Biochemist: Which surface does this minibinder cover on its target, a bacterial DUF4143 domain-containing protein?

The target sequence is MERHDISHPKALTDCVDHSLVSSVSSGILTNTGHLLENLVFTALRRLCPDISYYRTRGGREVDFIVTLRGRSRMLVQACESLAEPQTRKREISALSEAMEEQGLTDGTIVTRNEDERLETPGGVINILPAWRFLLELPESAE

The starting binder is QRRELIRRLRAAIRAERAELRRYLRERARELEQGDEDPFSDAVLQRMLRMSQRLSRLYQELRRAQQ

Computed backbone of the complex, before any changes:
């Protein structure tokens, strides 16, 4: 088994491995063990050539932050499943903290199949299945 | 000429988008029916390949428009 956990939902909670992969803003994640993360990255790449990982002041990580045309920012997590309570709490907390630091009232968690709109004190977290994320993602008007 | 390249890229993008959207809607319908996991790893891999083709076309269009 590789040191980079492949195709496991919980591998996305390992902030160290994500930090190491985020070194190139124009790069494409090609590790097949991260299918959901790769789907999100590739889709976001269509909107913005520069994609970064985001780390909060508290040391929590959000998979993607992108700056859209017109200077709006988007925070996106990729998480296989939020069914496990510990995972759910961690992902929501990380995204909520990042939203507060960035002054955003919206954030997105892309999952394999879960669909939920979660209202929090800091804003709305949209939990979207990958198919809906791909269908609803805006196109660049180039 | 560059204008013709842009025209061809837009047509290709439209076709790839239509294919991806049709595929996604078909999978979503199967999810609603509840018979199987319509978003297996094999399906996600196909979605990724389709999205990658689309991403490359957008990148080419971006370059052609410069």
């Amino acid at each position: 088994m590789e040191r980079h956990d492949i195709s496991h939902p919980k591998a996305l909670t390992d902030c160290v491995d994500h930090s190491l992969v985020s070194s190139v803003s124009s790069g494409i994640l090609t590790n097949t063990g991260h299918l959901l993360e790769n789907l999100v990255f590739t889709a976001l790449r269509r909107l913005c050539p520069d994609i970064s990982y985001y780390r909060t002041r508290g040391g929590r990580e959000v998979d993607f932050i992108v700056t859209l045309r017109g200077r709006s920012r988007m925070l996106v997590q990729a998480c296989e499943s939020l069914a496990e309570p510990q995972t759910r709490k961690r992902e929501i907390s990380a995204l909520s903290e990042a939203m507060e630091e960035q002054g955003l009232t919206d954030g997105t968690i892309v999952t394999r199949n879960e669909d939920e709109r979660l209202e929090t004190p800091g804003g709305v977290i949209n939990i979207l299945p990958a198919w809906r994320f791909l269908l609803e993602l805006p196109e660049s008007a180039e | 000429q560059r204008r013709e390249l842009i025209r061809r890229l837009r047509a290709a993008i439209r076709a790839e988008r239509a294919e991806l959207r049709r595929y996604l809607r078909e999978r979503a319908r199967e999810l609603e029916q509840g018979d199987e996991d319509p978003f297996s790893d094999a399906v996600l891999q196909r979605m990724l390949r389709m999205s990658q083709r689309l991403s490359r076309l957008y990148q080419e269009l971006r370059r052609a428009q410069q």

Structural biologist: Its two helices cover a hydrophobic patch formed by the target's Leu35, Leu39, Trp131, Leu134 and Leu135, bordered by Arg45, Arg46, Arg112 and Glu139. All structures and binding effects here come from modelling and scoring, without measurement.

Biochemist: Take M47Y, L48M and S51L, in the binder's second helix. Met47 touches target Leu39, Leu48 touches Asn38 and Leu39, and Ser51 hydrogen-bonds to Arg46. What happens?

Structural biologist: A large predicted loss. Tyr47 adds target Leu134, Met48 adds Thr42, and Leu51 meets Leu39, Thr42 and Ala43 but cannot keep the hydrogen bond. The extra bulk may crowd the interface, though no mutation is isolated.

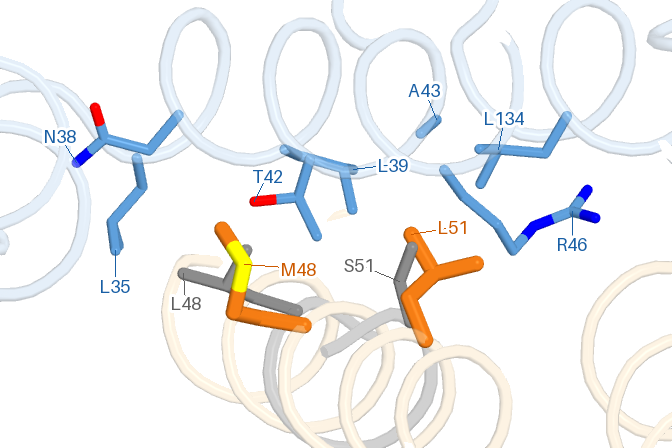
L48M and S51L near target Leu39, Thr42 and Arg46, with old side chains gray, new ones orange and target residues blue. These views use one predicted model apiece and draw its polar contacts as dashes; the text follows the consensus of the predictions, so the two can differ.

Biochemist: What about D41N alone? Asp41, early in that helix, touches target Leu35 and forms a salt bridge with Arg112.

Structural biologist: It is predicted to be tolerated. Asn41 keeps Leu35 and hydrogen-bonds to Arg112, which apparently substitutes for the charge pair. The parent, our best design so far, stays.

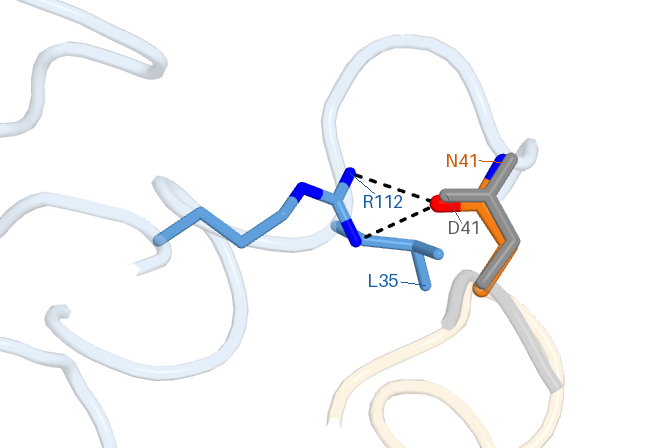
D41N beside target Leu35 and Arg112.

Biochemist: Now R17F, L24I and S55D. In the first helix, Arg17 pairs with target Glu139 and Leu24 rests on Trp131, Leu134 and Leu135. In the second, Ser55 touches Arg46.

Structural biologist: This candidate is superior by the score and becomes the parent. Phe17 lies against target Arg46 and Glu139, Ile24 keeps leucine's partners, and Asp55 touches Thr42 and forms a salt bridge with Arg45. Binder Arg21 takes over the pairing with Glu139. Aromatic packing and added charge pairing may both help, but the credit is shared.

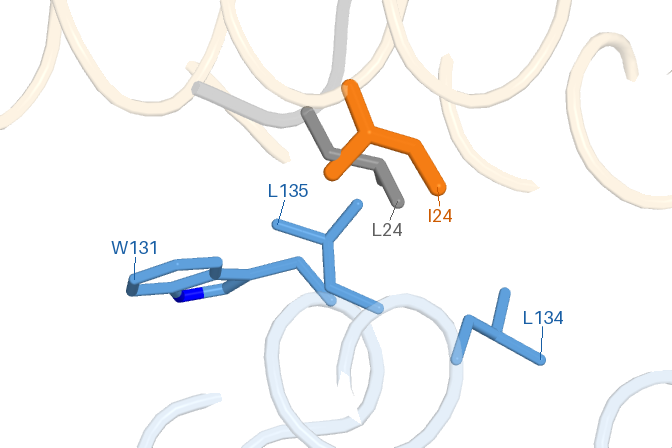
L24I against target Trp131, Leu134 and Leu135.

Biochemist: And L54R? Leu54, in the second helix, only grazes target Arg46.

Structural biologist: A predicted loss. Arg54 lies against Arg46, bringing positive charges together, so repulsion is the likely cause.

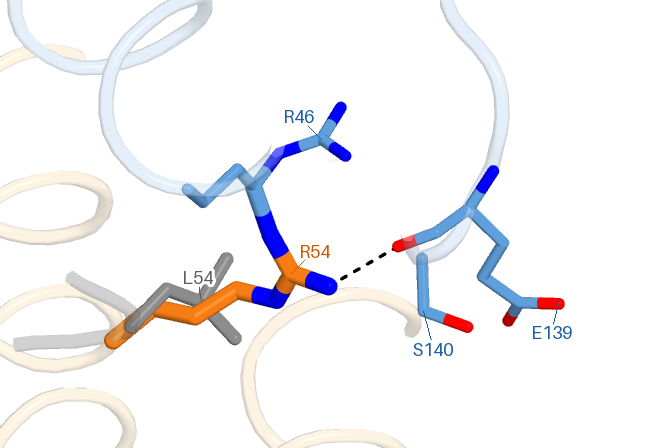
L54R near target Arg46, Glu139 and Ser140.

Biochemist: One turn along is Y58H. Tyr58 touches target Arg46 and hydrogen-bonds to the backbone of Glu139.

Structural biologist: That is predicted to be advantageous, and it is carried forward. His58 keeps both interactions. Binder Ile13 now reaches target Glu139 and Phe17 reaches Pro138, while Arg21 trades its salt bridge and its bond to Leu137 for a backbone hydrogen bond with Leu135. Perhaps the smaller ring lets the first helix settle differently.

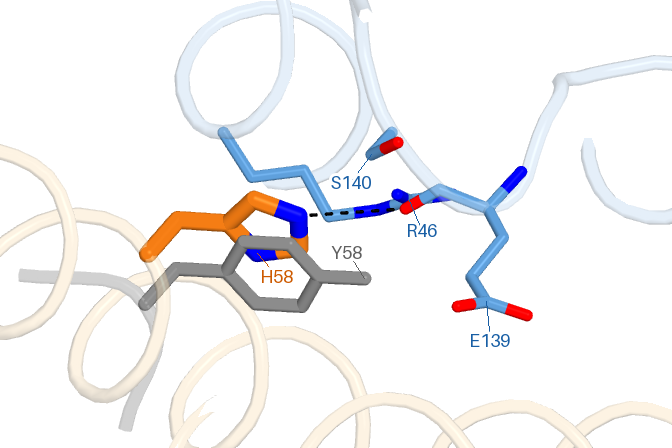
Y58H near target Arg46, Glu139 and Ser140.

Biochemist: How does Q45E fare? Gln45, in the second helix, touches target Leu35.

Structural biologist: It comes out level by the score, so the parent stands. Glu45 still touches Leu35, probably through the carbon stretch it shares with glutamine.

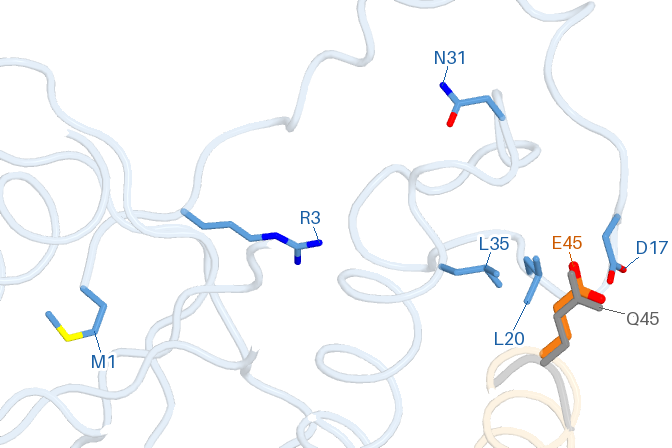
Q45E near target Asn31 and Leu35.

Biochemist: Consider I13K, F17W and Q45V. Ile13 touches target Glu139, Phe17 touches Arg46, Pro138 and Glu139, and Gln45 touches Leu35.

Structural biologist: Together they are inferior by the score. Lys13 only brushes target Ser140, while Trp17 and Val45 retain their partners. Binder His58 shifts its hydrogen bond from the Glu139 backbone to that of Arg46, and binder Arg62 loses its bond there. The larger ring may unsettle this corner, but the blame cannot be separated.

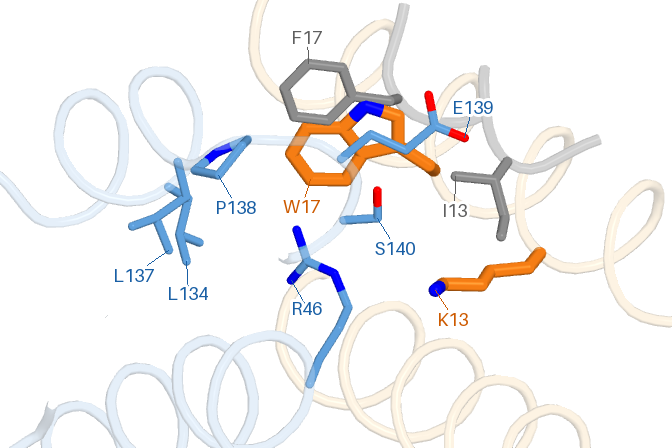
F17W and I13K near target Arg46, Pro138, Glu139 and Ser140.

Biochemist: What does D41N do in this parent, where Asp41 touches target Thr32 and Leu35 and pairs with Arg112?

Structural biologist: Again there is no predicted gain or loss. Asn41 lets go of Thr32 but hydrogen-bonds to Arg112, so a neutral polar partner seems sufficient.

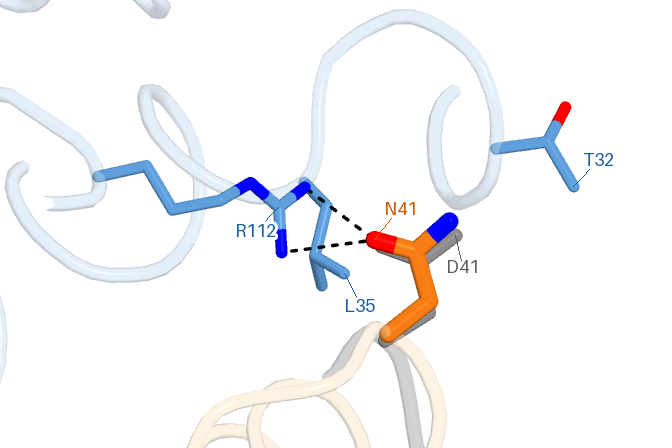
D41N beside target Thr32, Leu35 and Arg112.

Biochemist: Next come A28V, F39M and Q65R. Ala28 in the first helix and Phe39 in the loop touch target Trp131, and Phe39's backbone hydrogen-bonds to Arg112. Gln65, near the binder's end, has no lasting partner.

Structural biologist: The set is predicted to be tolerated, and the parent remains. Val28 and Met39 preserve those contacts. Arg65 forms a salt bridge with target Glu142, but a pair between chain ends may be too mobile to matter.

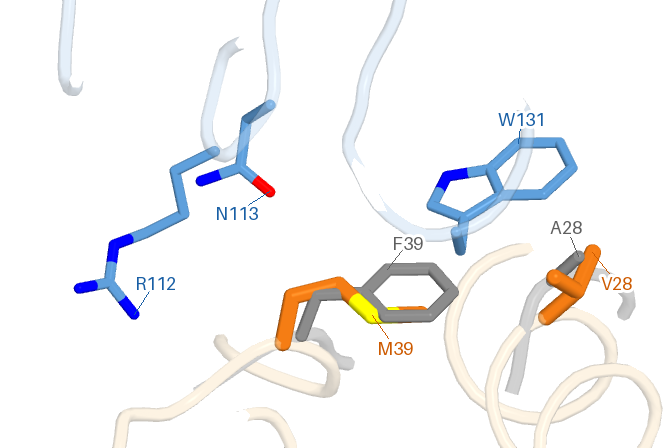
F39M and A28V near target Arg112, Asn113 and Trp131.

Biochemist: What of S40E, M47Q and L54F? Ser40, in the loop, skims target Arg112, Met47 rests on Leu39 and Trp131, and Leu54 now leans on Arg46.

Structural biologist: They are predicted to be severely damaging. The binder cannot be placed reliably, so new contacts are unknown. Polar glutamine facing the hydrophobic patch is one suspect, though either other mutation could contribute.

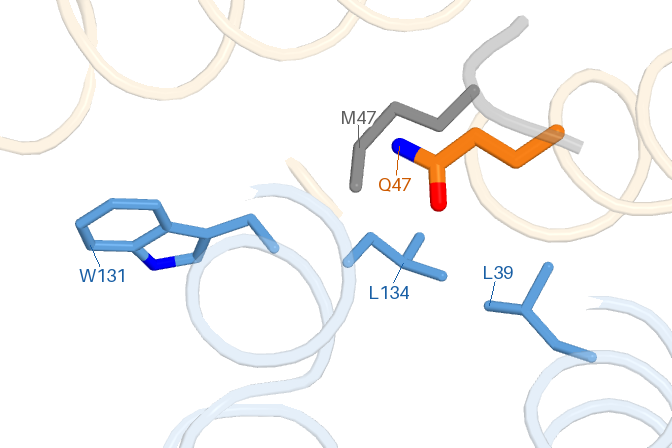
M47Q with target Leu39, Trp131 and Leu134.

Biochemist: Then L31F, D41Y and R62F. Leu31, in the first helix, touches target Trp131, and Asp41 has Thr32, Leu35 and Arg112. Arg62, late in the second helix, touches Pro49 and hydrogen-bonds to the Arg46 backbone.

Structural biologist: The result is a predicted loss. Neither phenylalanine holds a steady contact. Tyr41 touches target Leu35 and Arg112 and hydrogen-bonds to Glu80, while binder Asp37 pairs with Arg112. These additions apparently fail to offset the lost contacts, including Arg62's hydrogen bond, which phenylalanine cannot make.

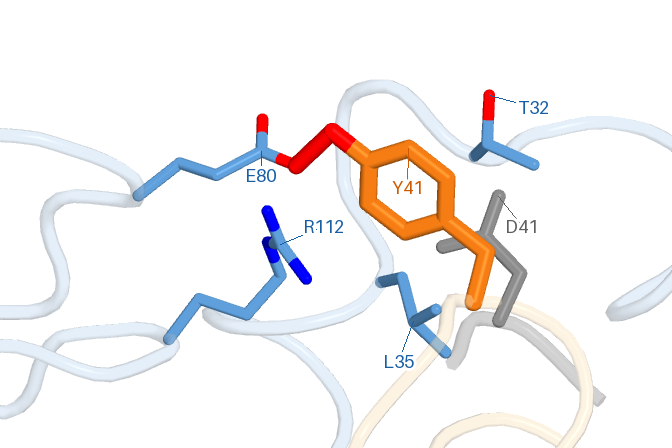
D41Y among target Thr32, Leu35, Glu80 and Arg112.

Biochemist: How about D41E, Q45K and L48A? All three original residues touch target Leu35. Asp41 also has Thr32 and Arg112, and Leu48 has Asn38 and Leu39.

Structural biologist: The candidate ties with the parent by the score and is set aside. Glu41 hardly reaches Leu35 or Arg112, Lys45 keeps Leu35, and Ala48 keeps only Leu39. Binder Ser51 gains hydrogen bonds to target Thr42 and the Leu39 backbone, which may compensate.

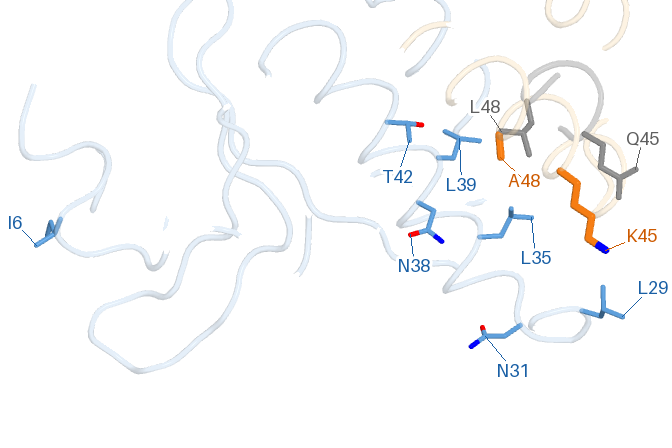
L48A and Q45K near target Leu35, Asn38 and Leu39.

Biochemist: And F39M by itself? Phe39 has its ring on target Trp131 and its backbone bonded to Arg112.

Structural biologist: Its predicted effect is neutral. Met39 keeps both interactions, suggesting that the ring is dispensable.

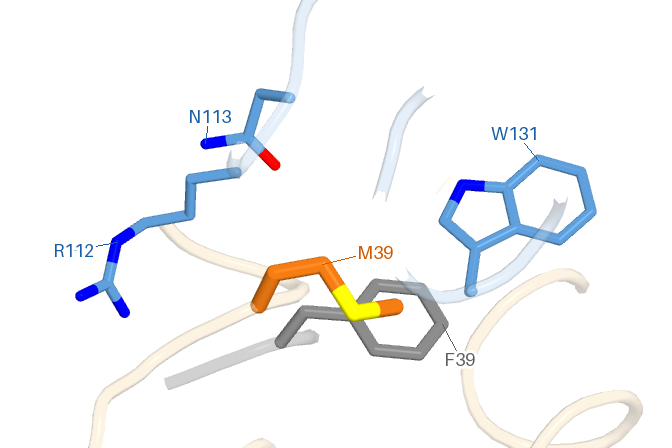
F39M near target Arg112, Asn113 and Trp131.

Biochemist: Suppose F39L replaces that same ring on target Trp131, together with A42F and R46H. Binder Ala42 and Arg46, in the second helix, have no regular partners.

Structural biologist: All together they are predicted to be tolerated, leaving the parent in place. Binder Leu39 swaps target Trp131 for Asn113, and Phe42 and His46 stay unengaged. The bond to Arg112 survives, probably because it uses the backbone.

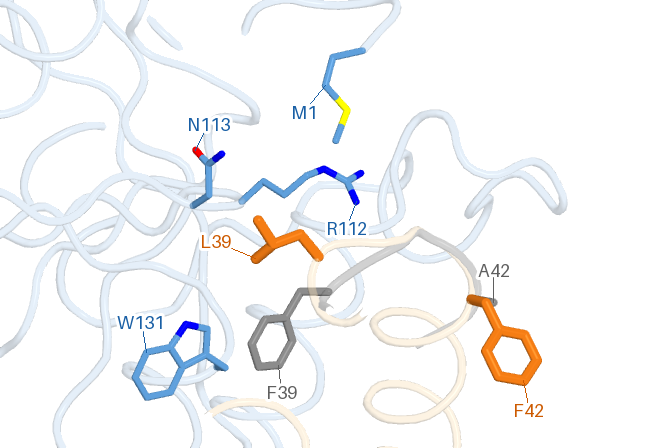
F39L and A42F near target Arg112, Asn113 and Trp131.

Biochemist: What does A28V do alone, where alanine meets target Trp131?

Structural biologist: The score is about unchanged. Val28 still touches Trp131, while binder Arg25 slips off Leu135. There seems to be room for valine, without benefit.

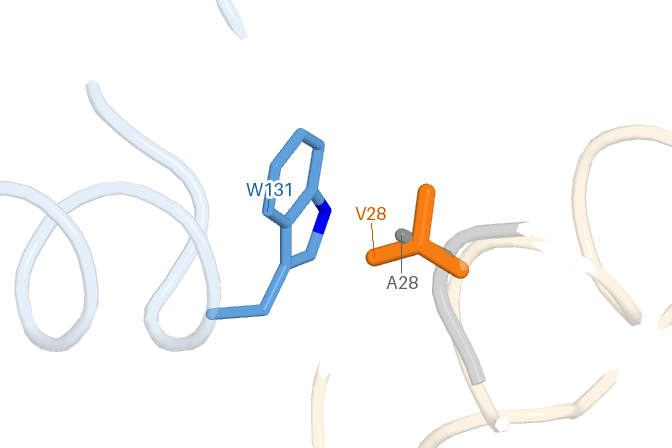
A28V against target Trp131.

Biochemist: And E36P? Glu36, in the loop, has no stable contact with the target.

Structural biologist: Neither superior nor inferior by the score. Pro36 makes none either, and the loop presumably accommodates its rigidity.

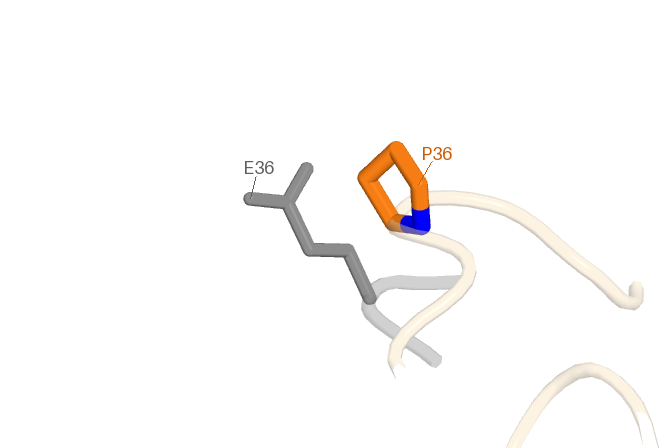
E36P, with no target residue close enough to draw.

Biochemist: What follows from L31Q, given that Leu31 touches target Trp131?

Structural biologist: It is predicted to be tolerated, with no gain. Gln31 scarcely reaches Trp131, so that contact is probably peripheral.

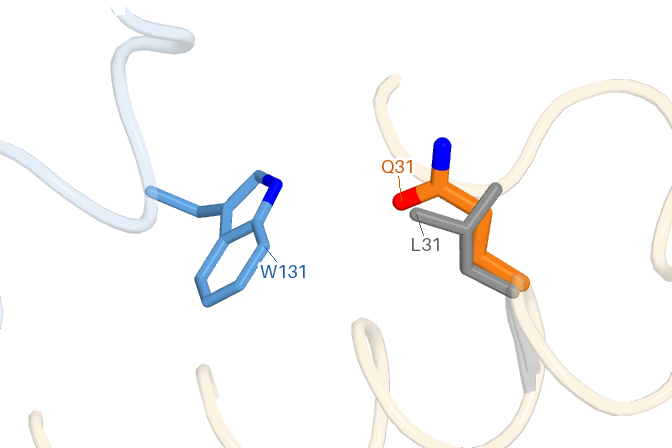
L31Q beside target Trp131.

Biochemist: Which design is best overall?

Structural biologist: The one carrying R17F, L24I, S55D and Y58H. It is far superior to the start by the score, and its interface is confidently predicted.

Its sequence is QRRELIRRLRAAIRAEFAELRRYIRERARELEQGDEDPFSDAVLQRMLRMSQRLDRLHQELRRAQQ

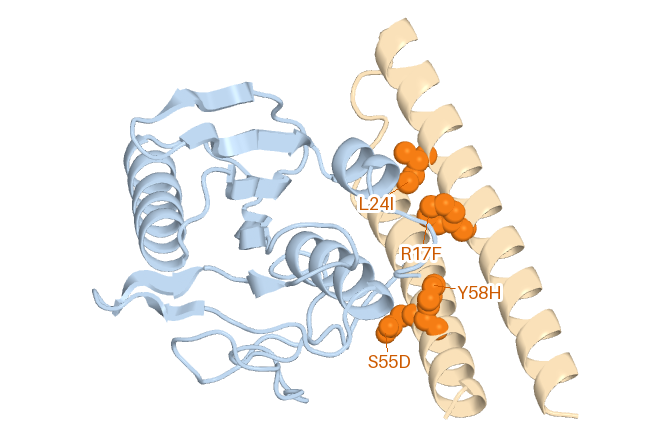
The final complex, with the target pale blue, the binder pale orange and mutated side chains as orange spheres.

Biochemist: So what does this target want from a binder?

Structural biologist: The predictions favor aliphatic side chains at binder positions 24, 44 and 47, covering the target's leucines and Trp131. Around target Arg45, Arg46 and Glu139, they favor Phe17 and Asp55, which arrived together with Ile24, and His58, whose gain stands alone. Binder Arg21 and Arg62 supply hydrogen bonds to the target's backbone. Target Arg112 takes a backbone bond from position 39 and accepts aspartate or asparagine at 41. Binder positions 28, 31, 36, 39 and 45 allow some variety.

The clearest thing to avoid is positive charge at binder position 54, beside target Arg46. With less certainty, since they come from combined mutations, the predictions also disfavor added bulk across 47, 48 and 51, a polar residue at 47, lysine at 13 with tryptophan at 17, and giving up Arg62.